# An antibody interface with a DUF3786 protein

The starting design is an antibody Fv set against a DUF3786 domain-containing protein from Chloroflexota. Its heavy chain covers a glycine-rich loop and reaches toward an acidic loop, while its light chain lies along the target's N-terminal stretch and a nearby strand. Every structure and binding outcome here comes from prediction, with nothing measured.

Target sequence: MGLKDKKLVNLQEIEGAVSPHTRQIDMALKTRKEALEYVADVPKLAEFIGGKAESLGIGEDWAISKEIFPGVQVFFIFNRADDEFPSNLRVLFSGDRIKLMKGEDLAGFVILYVIHMLRYVRDSNPGKQLPEVCYRV

Starting design: VH: QVQLVQSGAEVKKPGASVKVSCKAFGYTFTKHFIHWVRQAPGQGLEWVGWIKPKDGDTRYAQKFQGRVTMTRDTSISTAYMELSRLRSDDTAVYYCARPYGRNTVYFDSWGQGTMVTVSS VL: DIQMTQSPSSVSASVGDRVTIACQASQYIDNRLNWYQQRPGKAPQLLIYAANTLQSGVPSRFSGSGSGTDFTLTINSLQPEDFATYYCQQGFVSPVTFGGGTKLEIK

Here is the predicted structure of the unmutated complex.
Amino acid sequence: MGLKDKKLVNLQEIEGAVSPHTRQIDMALKTRKEALEYVADVPKLAEFIGGKAESLGIGEDWAISKEIFPGVQVFFIFNRADDEFPSNLRVLFSGDRIKLMKGEDLAGFVILYVIHMLRYVRDSNPGKQLPEVCYRV
Amino acid sequence: QVQLVQSGAEVKKPGASVKVSCKAFGYTFTKHFIHWVRQAPGQGLEWVGWIKPKDGDTRYAQKFQGRVTMTRDTSISTAYMELSRLRSDDTAVYYCARPYGRNTVYFDSWGQGTMVTVSS
Amino acid sequence: DIQMTQSPSSVSASVGDRVTIACQASQYIDNRLNWYQQRPGKAPQLLIYAANTLQSGVPSRFSGSGSGTDFTLTINSLQPEDFATYYCQQGFVSPVTFGGGTKLEIK
């Protein structure tokens, strides 16, 4: 079966109810999500990070999957800001080998690839004034 | 202002097919998925699948795989659900619904429902 | 698929009563739990999304709480129009799934 049948879980499902690394991920996403408003070409962003554009049917403006480790994928799920809500960036995980990963390693890979996405934003928007985080990549 | 208007009730015999339409108003049709949810008389809500109008991609609940086809015509802002090889337990009201949620799925707009009755 | 267990399946109450309805998910779903009201012969109507956010136009006597796997809908001071069937629904992933429903009947 294809990607459409994959079980998607949050970090709490992997680490347990306390999930000590969920806050680390949330902070990294919160400080960087607004930079992703500058992405015009989602397929090219996906290609840049070595991932794949996805349709998840969960209210996303776009989603990109990335195999971060053999048998382990992260899904980046983005919503643009509108009149009612700010932008939002969310991650979910899947894969046969996800139980082999520690939460700190998953958080590290998420942060790594979010920073990589910011490099794409910087490179694809020359001459624009971007969120400061785009220049710390 | 968002409105989903569905085609009228259908009566079918076992083995036939039915095609239900859902016309969208008041928003950009290609910006939102359309979900289909059914409800047998006196029963709860059951998800059938979704379609992405922009490119026609679909996902179906496993129990309907091979019997349901979802399509759309973006020129008239209309989604379709076709269910084949009908049987009596397919008797239900079929709803289309628009997901609005931000990084979640909640349905802020529903069609009025289409009753499909399958009887000998 | 994420199973949604809703309880009770029915409840009898009087106008003015306070009612609570519980919903439990088979995995962690953050706050991505929604509540719907369905009157006989009508489509479901959204009451609450994201566990505790009231949809526009919904009376303040409705409230939602919970996160993770355990969620509650509370209706304070029941009104005659509140006698209906209520459904929870997880919006965490596709396929979306619904609780079995709670029929709220007048005592």

Numbering runs sequentially along each chain, and antibody residues are marked heavy or light. Each candidate is built on and compared with the working design, the best one so far.

## The CDR3 loops

What does heavy Tyr100 to Arg do, given that the tyrosine only grazes target Asp82, Glu84 and Phe85? The substitution is expected to enhance affinity, and it enters the working design. Arginine forms a salt bridge with target Glu84, so a long, positive side chain probably suits this acidic loop.

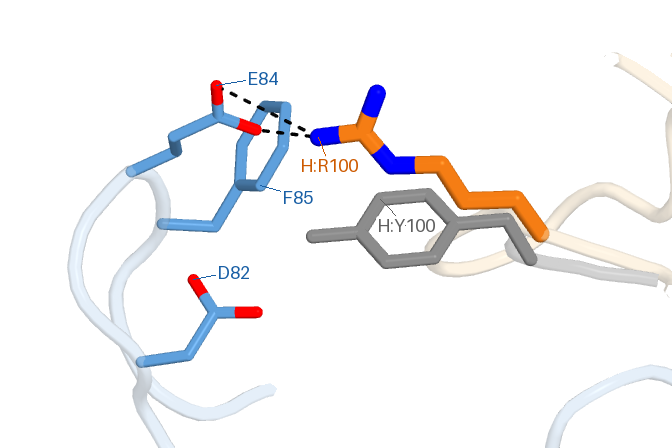
Heavy Tyr100 to Arg beside target Asp82, Glu84 and Phe85, with the old side chain gray, the new one orange and the target residues blue. Only one of the repeated predictions is pictured each time, with dashes for its possible hydrogen bonds; some don't hold up in repeat predictions, and the text doesn't count them.

Light Phe92 rests against target Val9, Asn10 and Leu92, and its backbone hydrogen-bonds to Arg90. What follows from light Phe92 to Tyr? This candidate is expected to reduce affinity, so phenylalanine stays. Tyrosine keeps target Leu92 and bonds to the Asn10 backbone but gives up the other contacts, while light Gln27 and Tyr28 lose bonds to target Leu8 and Glu13. Accommodating the hydroxyl seems to unsettle the patch.

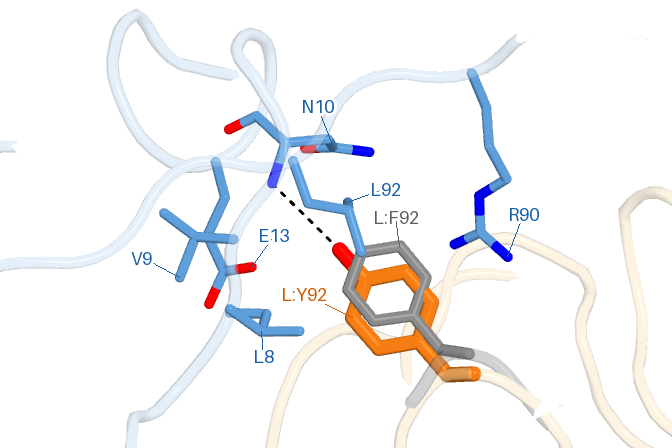
Light Phe92 to Tyr among target Val9, Asn10, Arg90 and Leu92.

How does heavy Val105 to Asp fare, where valine leans on target Ile58? A large reduction in affinity is expected, and the candidate is dropped. No reliable binding arrangement emerges, plausibly because burying a charge against a hydrophobic side chain is costly.

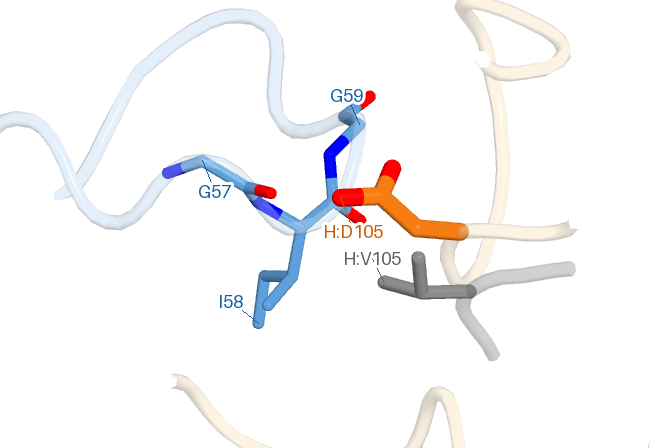
Heavy Val105 to Asp near target Gly57, Ile58 and Gly59.

## The light-chain patch and heavy CDR2

Light Gln27 hydrogen-bonds to the backbone of target Leu8, and light Arg32 lies against the similarly charged target Arg90. What happens with light Gln27 to Ile plus light Arg32 to Trp? The pair is expected to reduce affinity sharply and is discarded. The antibody cannot be placed with confidence; either the lost polar group or tryptophan's bulk could be responsible.

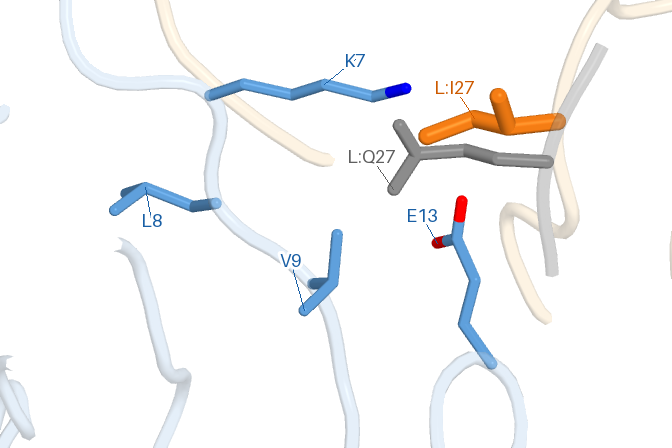
Light Gln27 to Ile near target Lys7, Leu8, Val9 and Glu13.

What about light Asp30 to Tyr with light Phe92 to Leu, when the aspartate bonds to target Asn10 and the phenylalanine covers Val9, Asn10 and Leu92? Together they are expected to reduce affinity greatly, and neither is kept. The antibody shifts, with tyrosine against target Val9 and Glu13 and leucine just brushing Lys6, Lys7 and Leu8. Removing both partners of Asn10 may loosen the light chain's hold.

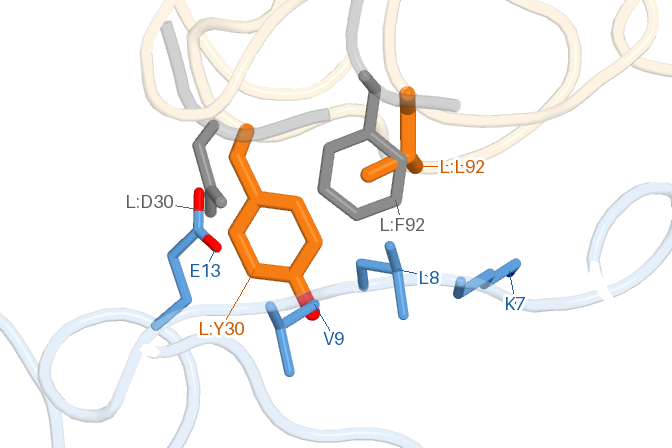
Light Asp30 to Tyr and Phe92 to Leu near target Lys7, Leu8, Val9 and Glu13, with the old binder laid onto the new pose.

Heavy Trp50 spans target Ser55, Leu56 and Gly57, while heavy Asn103 bonds to target Asn88 and touches Arg90. Where do heavy Trp50 to Asn and Asn103 to Ala lead? Affinity is expected to be much reduced, so the working design stands. No dependable complex is predicted. Losing the broad ring, the bonding amide or both could explain this.

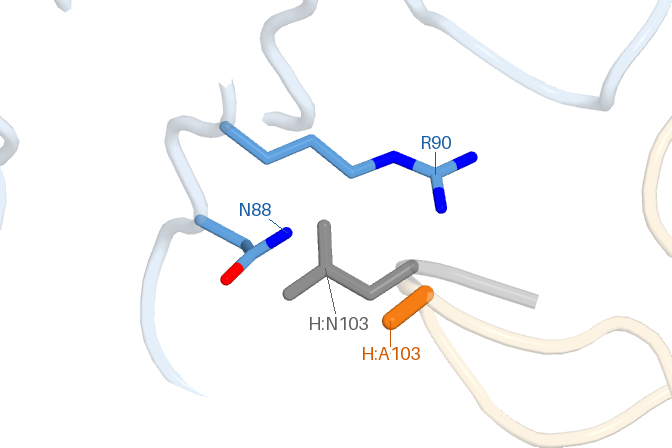
Heavy Asn103 to Ala beside target Asn88 and Arg90.

Does heavy Asp55 to Leu matter, with the aspartate at the edge of contact with target Ser55? It is expected to leave affinity about unchanged and is not adopted. Leucine finds no lasting partner, and although heavy Lys52 loses its bond to target Ser55, the position appears peripheral.

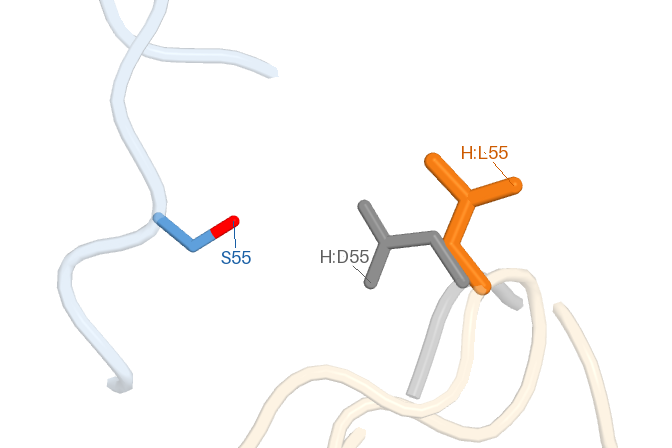
Heavy Asp55 to Leu near target Ser55.

## Around the glycine-rich loop

Heavy Phe33 lies against target Gly57 and Glu60 in the working design. What comes of heavy Phe33 to Arg? This substitution is expected to reduce affinity severely and is set aside. The prediction settles on no trustworthy arrangement. Despite the nearby glutamate, this surface may need a flat ring more than an opposite charge.

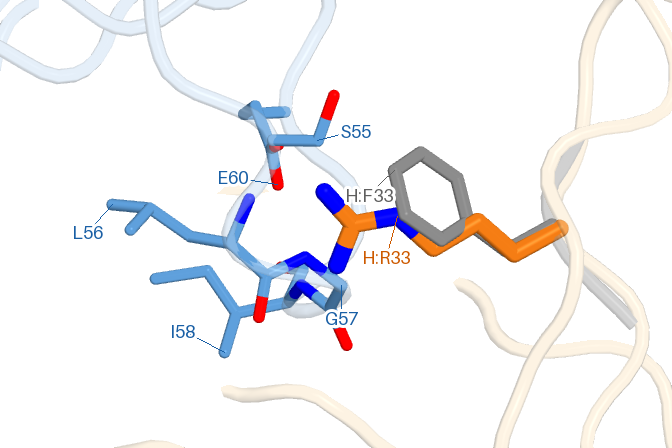
Heavy Phe33 to Arg, laid onto the earlier design's pose, near target Leu56, Gly57 and Glu60.

What if heavy Phe33 to Tyr, at that same surface, accompanies light Arg32 to Tyr, where arginine meets target Arg90? The combination is expected to enhance affinity, and both substitutions carry forward. Heavy Tyr33 retains the packing and adds hydrogen bonds to target Glu60 and the backbones of Leu56 and Gly57. Light Tyr32 touches target Arg90 without charge repulsion. Either could help, and their contributions cannot be separated.

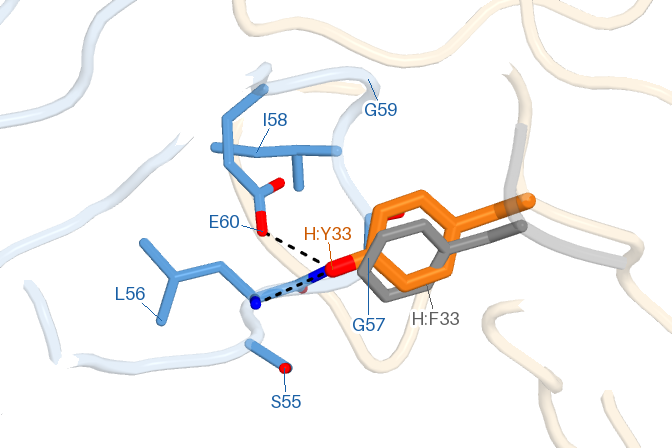
Heavy Phe33 to Tyr along the target loop from Ser55 to Glu60.

Heavy Pro99 has no consistent contact with the target, so what does heavy Pro99 to Val do? Enhanced affinity is expected, and valine joins the working design. It only skims target Ile58 and Gly59, but heavy Tyr33 now reaches target Gly59, heavy Arg100 forms a salt bridge with target Asp82, and heavy Asn103 meets target Phe78. The benefit may be indirect, through a better-seated loop.

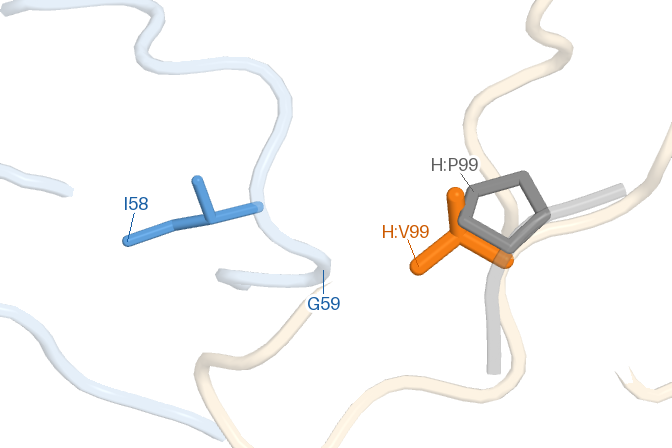
Heavy Pro99 to Val near target Ile58 and Gly59.

How does heavy Asp57 to Leu turn out, when the aspartate touches and hydrogen-bonds to target Ser55? Expected affinity holds roughly steady, and aspartate remains. Leucine hardly reaches Ser55, and the bridge from heavy Arg100 to target Asp82 disappears. The contacts do not explain why these losses cost so little.

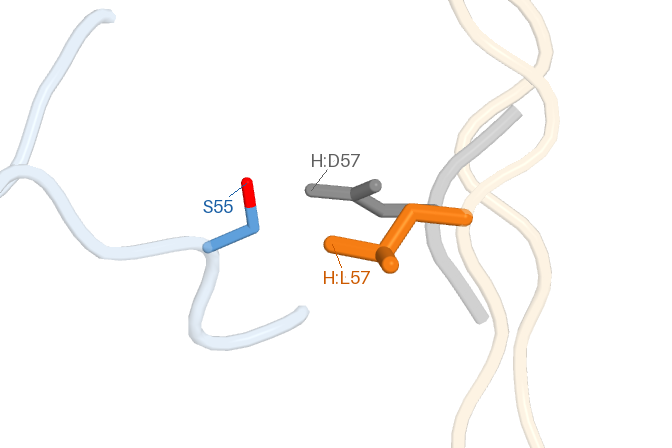
Heavy Asp57 to Leu beside target Ser55.

## CDR1 and CDR3 of both chains

Light Gln27 bonds to the backbone of target Leu8, and light Tyr28 lies across target Gln12, Glu13 and Ala17. What results from light Gln27 to Arg with Tyr28 to Asp? The candidate is expected to bind about as well as before and is not taken up. Arginine keeps the Leu8 bond and forms a salt bridge with target Glu13, though close to positive Lys7. Aspartate trades the ring's packing for a bond to target Asn10. Gains and losses may cancel.

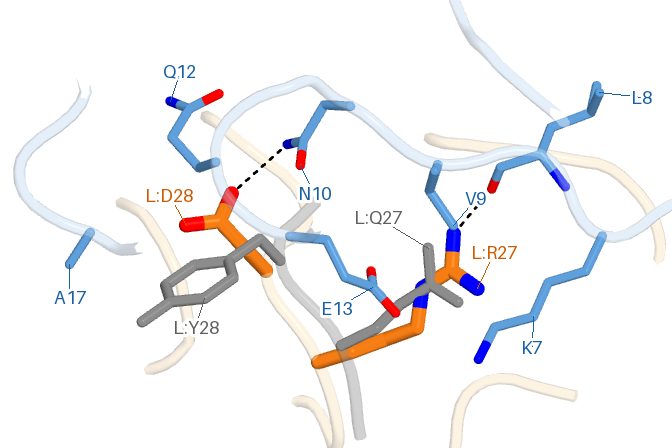
Light Gln27 to Arg and Tyr28 to Asp near target Lys7, Leu8, Asn10, Gln12, Glu13 and Ala17.

Heavy Tyr33 bonds to the target's glycine-rich loop, and light Phe92 contacts target Val9, Asn10 and Leu92. What is the effect of heavy Tyr33 to Ser with light Phe92 to Thr? They are expected to reduce affinity steeply, so both rings stay. Serine makes no stable contact, and threonine bonds to target Arg90 without replacing the packing. Lost surface coverage at either site is a likely cause.

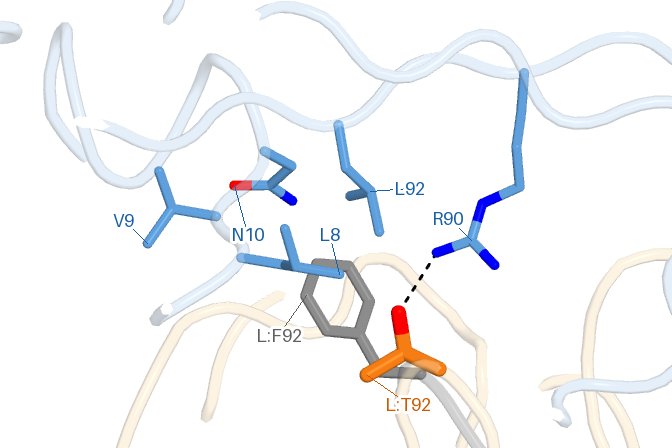
Light Phe92 to Thr among target Val9, Asn10, Arg90 and Leu92.

Heavy Asn103 now hydrogen-bonds to the backbones of target Ile77, Asn79 and Asn88. How does heavy Asn103 to Asp compare? It is expected to reduce affinity by a wide margin, and asparagine is retained. Aspartate holds only target Asn88, and heavy Thr104 loses its backbone bond with target Ile58. The site probably needs the amide's hydrogen-bond donor, which a similarly shaped carboxylate lacks.

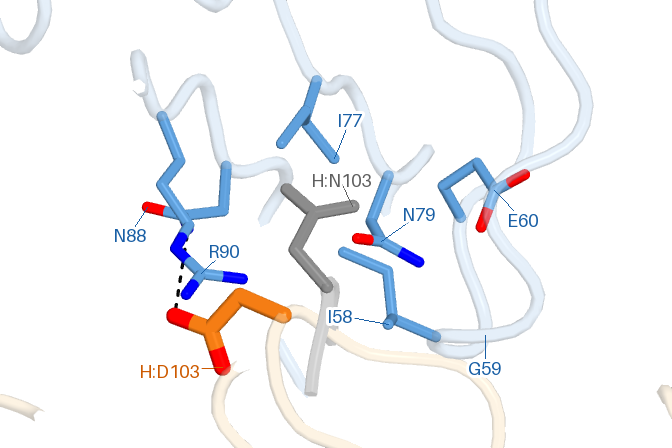
Heavy Asn103 to Asp among target Ile58, Ile77, Asn79, Asn88 and Arg90.

With heavy Val99 just brushing target Ile58 and Gly59, what does Val99 to Phe bring? Reduced affinity is expected, leaving valine in place. The ring does press against both residues, but heavy Tyr33 loses its bonds to target Leu56, Gly57 and Glu60. Valine apparently fits where a larger group disturbs a neighbor.

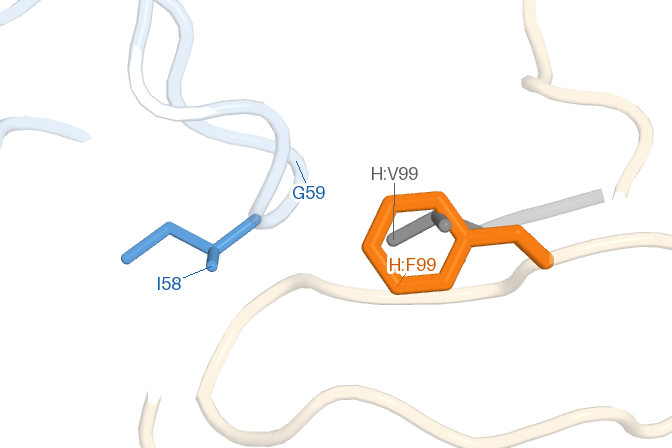
Heavy Val99 to Phe beside target Ile58 and Gly59.

What of heavy Tyr33 to Asn with heavy Arg100 to His, where tyrosine bonds to target Leu56, Gly57 and Glu60 and arginine pairs with Asp82 and Glu84? This candidate is expected to reduce affinity greatly and is passed over. Asparagine scarcely reaches the glycine-rich loop, and histidine touches target Phe85 without the salt bridges. Both losses may contribute.

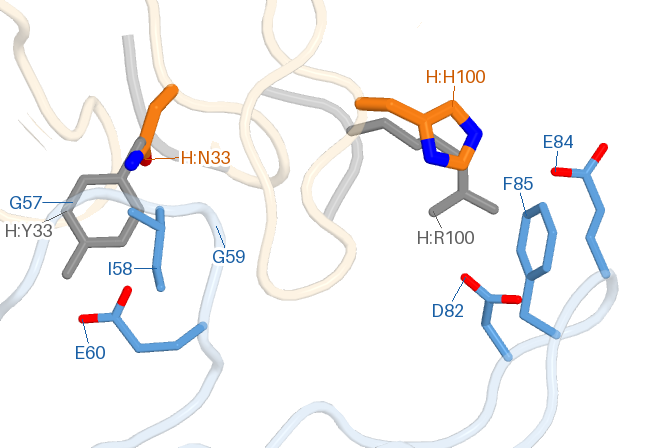
Heavy Tyr33 to Asn and Arg100 to His near target Gly57, Glu60, Asp82, Glu84 and Phe85.

## The whole interface

The best design overall combines heavy Phe33 to Tyr, Pro99 to Val and Tyr100 to Arg with light Arg32 to Tyr. Together these are expected to enhance affinity greatly over the start, and the interface is predicted with confidence.

Final design: VH: QVQLVQSGAEVKKPGASVKVSCKAFGYTFTKHYIHWVRQAPGQGLEWVGWIKPKDGDTRYAQKFQGRVTMTRDTSISTAYMELSRLRSDDTAVYYCARVRGRNTVYFDSWGQGTMVTVSS VL: DIQMTQSPSSVSASVGDRVTIACQASQYIDNYLNWYQQRPGKAPQLLIYAANTLQSGVPSRFSGSGSGTDFTLTINSLQPEDFATYYCQQGFVSPVTFGGGTKLEIK

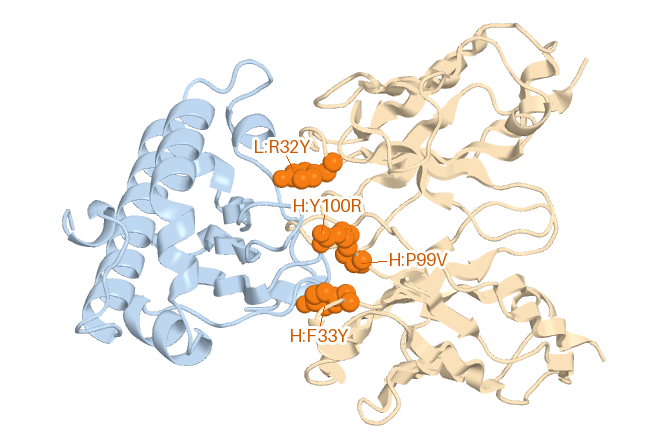
The final complex, with the target pale blue, the binder pale orange and side chains that differ from the start as orange spheres.

On the heavy chain, the predictions favor an aromatic ring at position 33 against the glycine-rich loop, Arg100 facing the acidic loop, the neutral amide of Asn103 along the target's backbone, and hydrophobic Val105 on target Ile58. Compact Val99 seems to support these contacts. On the light chain, they favor unmodified Phe92 against target Val9 and Leu92.

The tyrosines at heavy 33 and light 32 are favored as a pair, and the case for keeping heavy Trp50 and light Asp30 also rests on paired substitutions. Heavy 55 and 57 appear tolerant. The predictions argue against aspartate at heavy 103 or 105, arginine at heavy 33, a bulky ring at heavy 99, and shrinking the aromatic side chains at heavy 33 and light 92.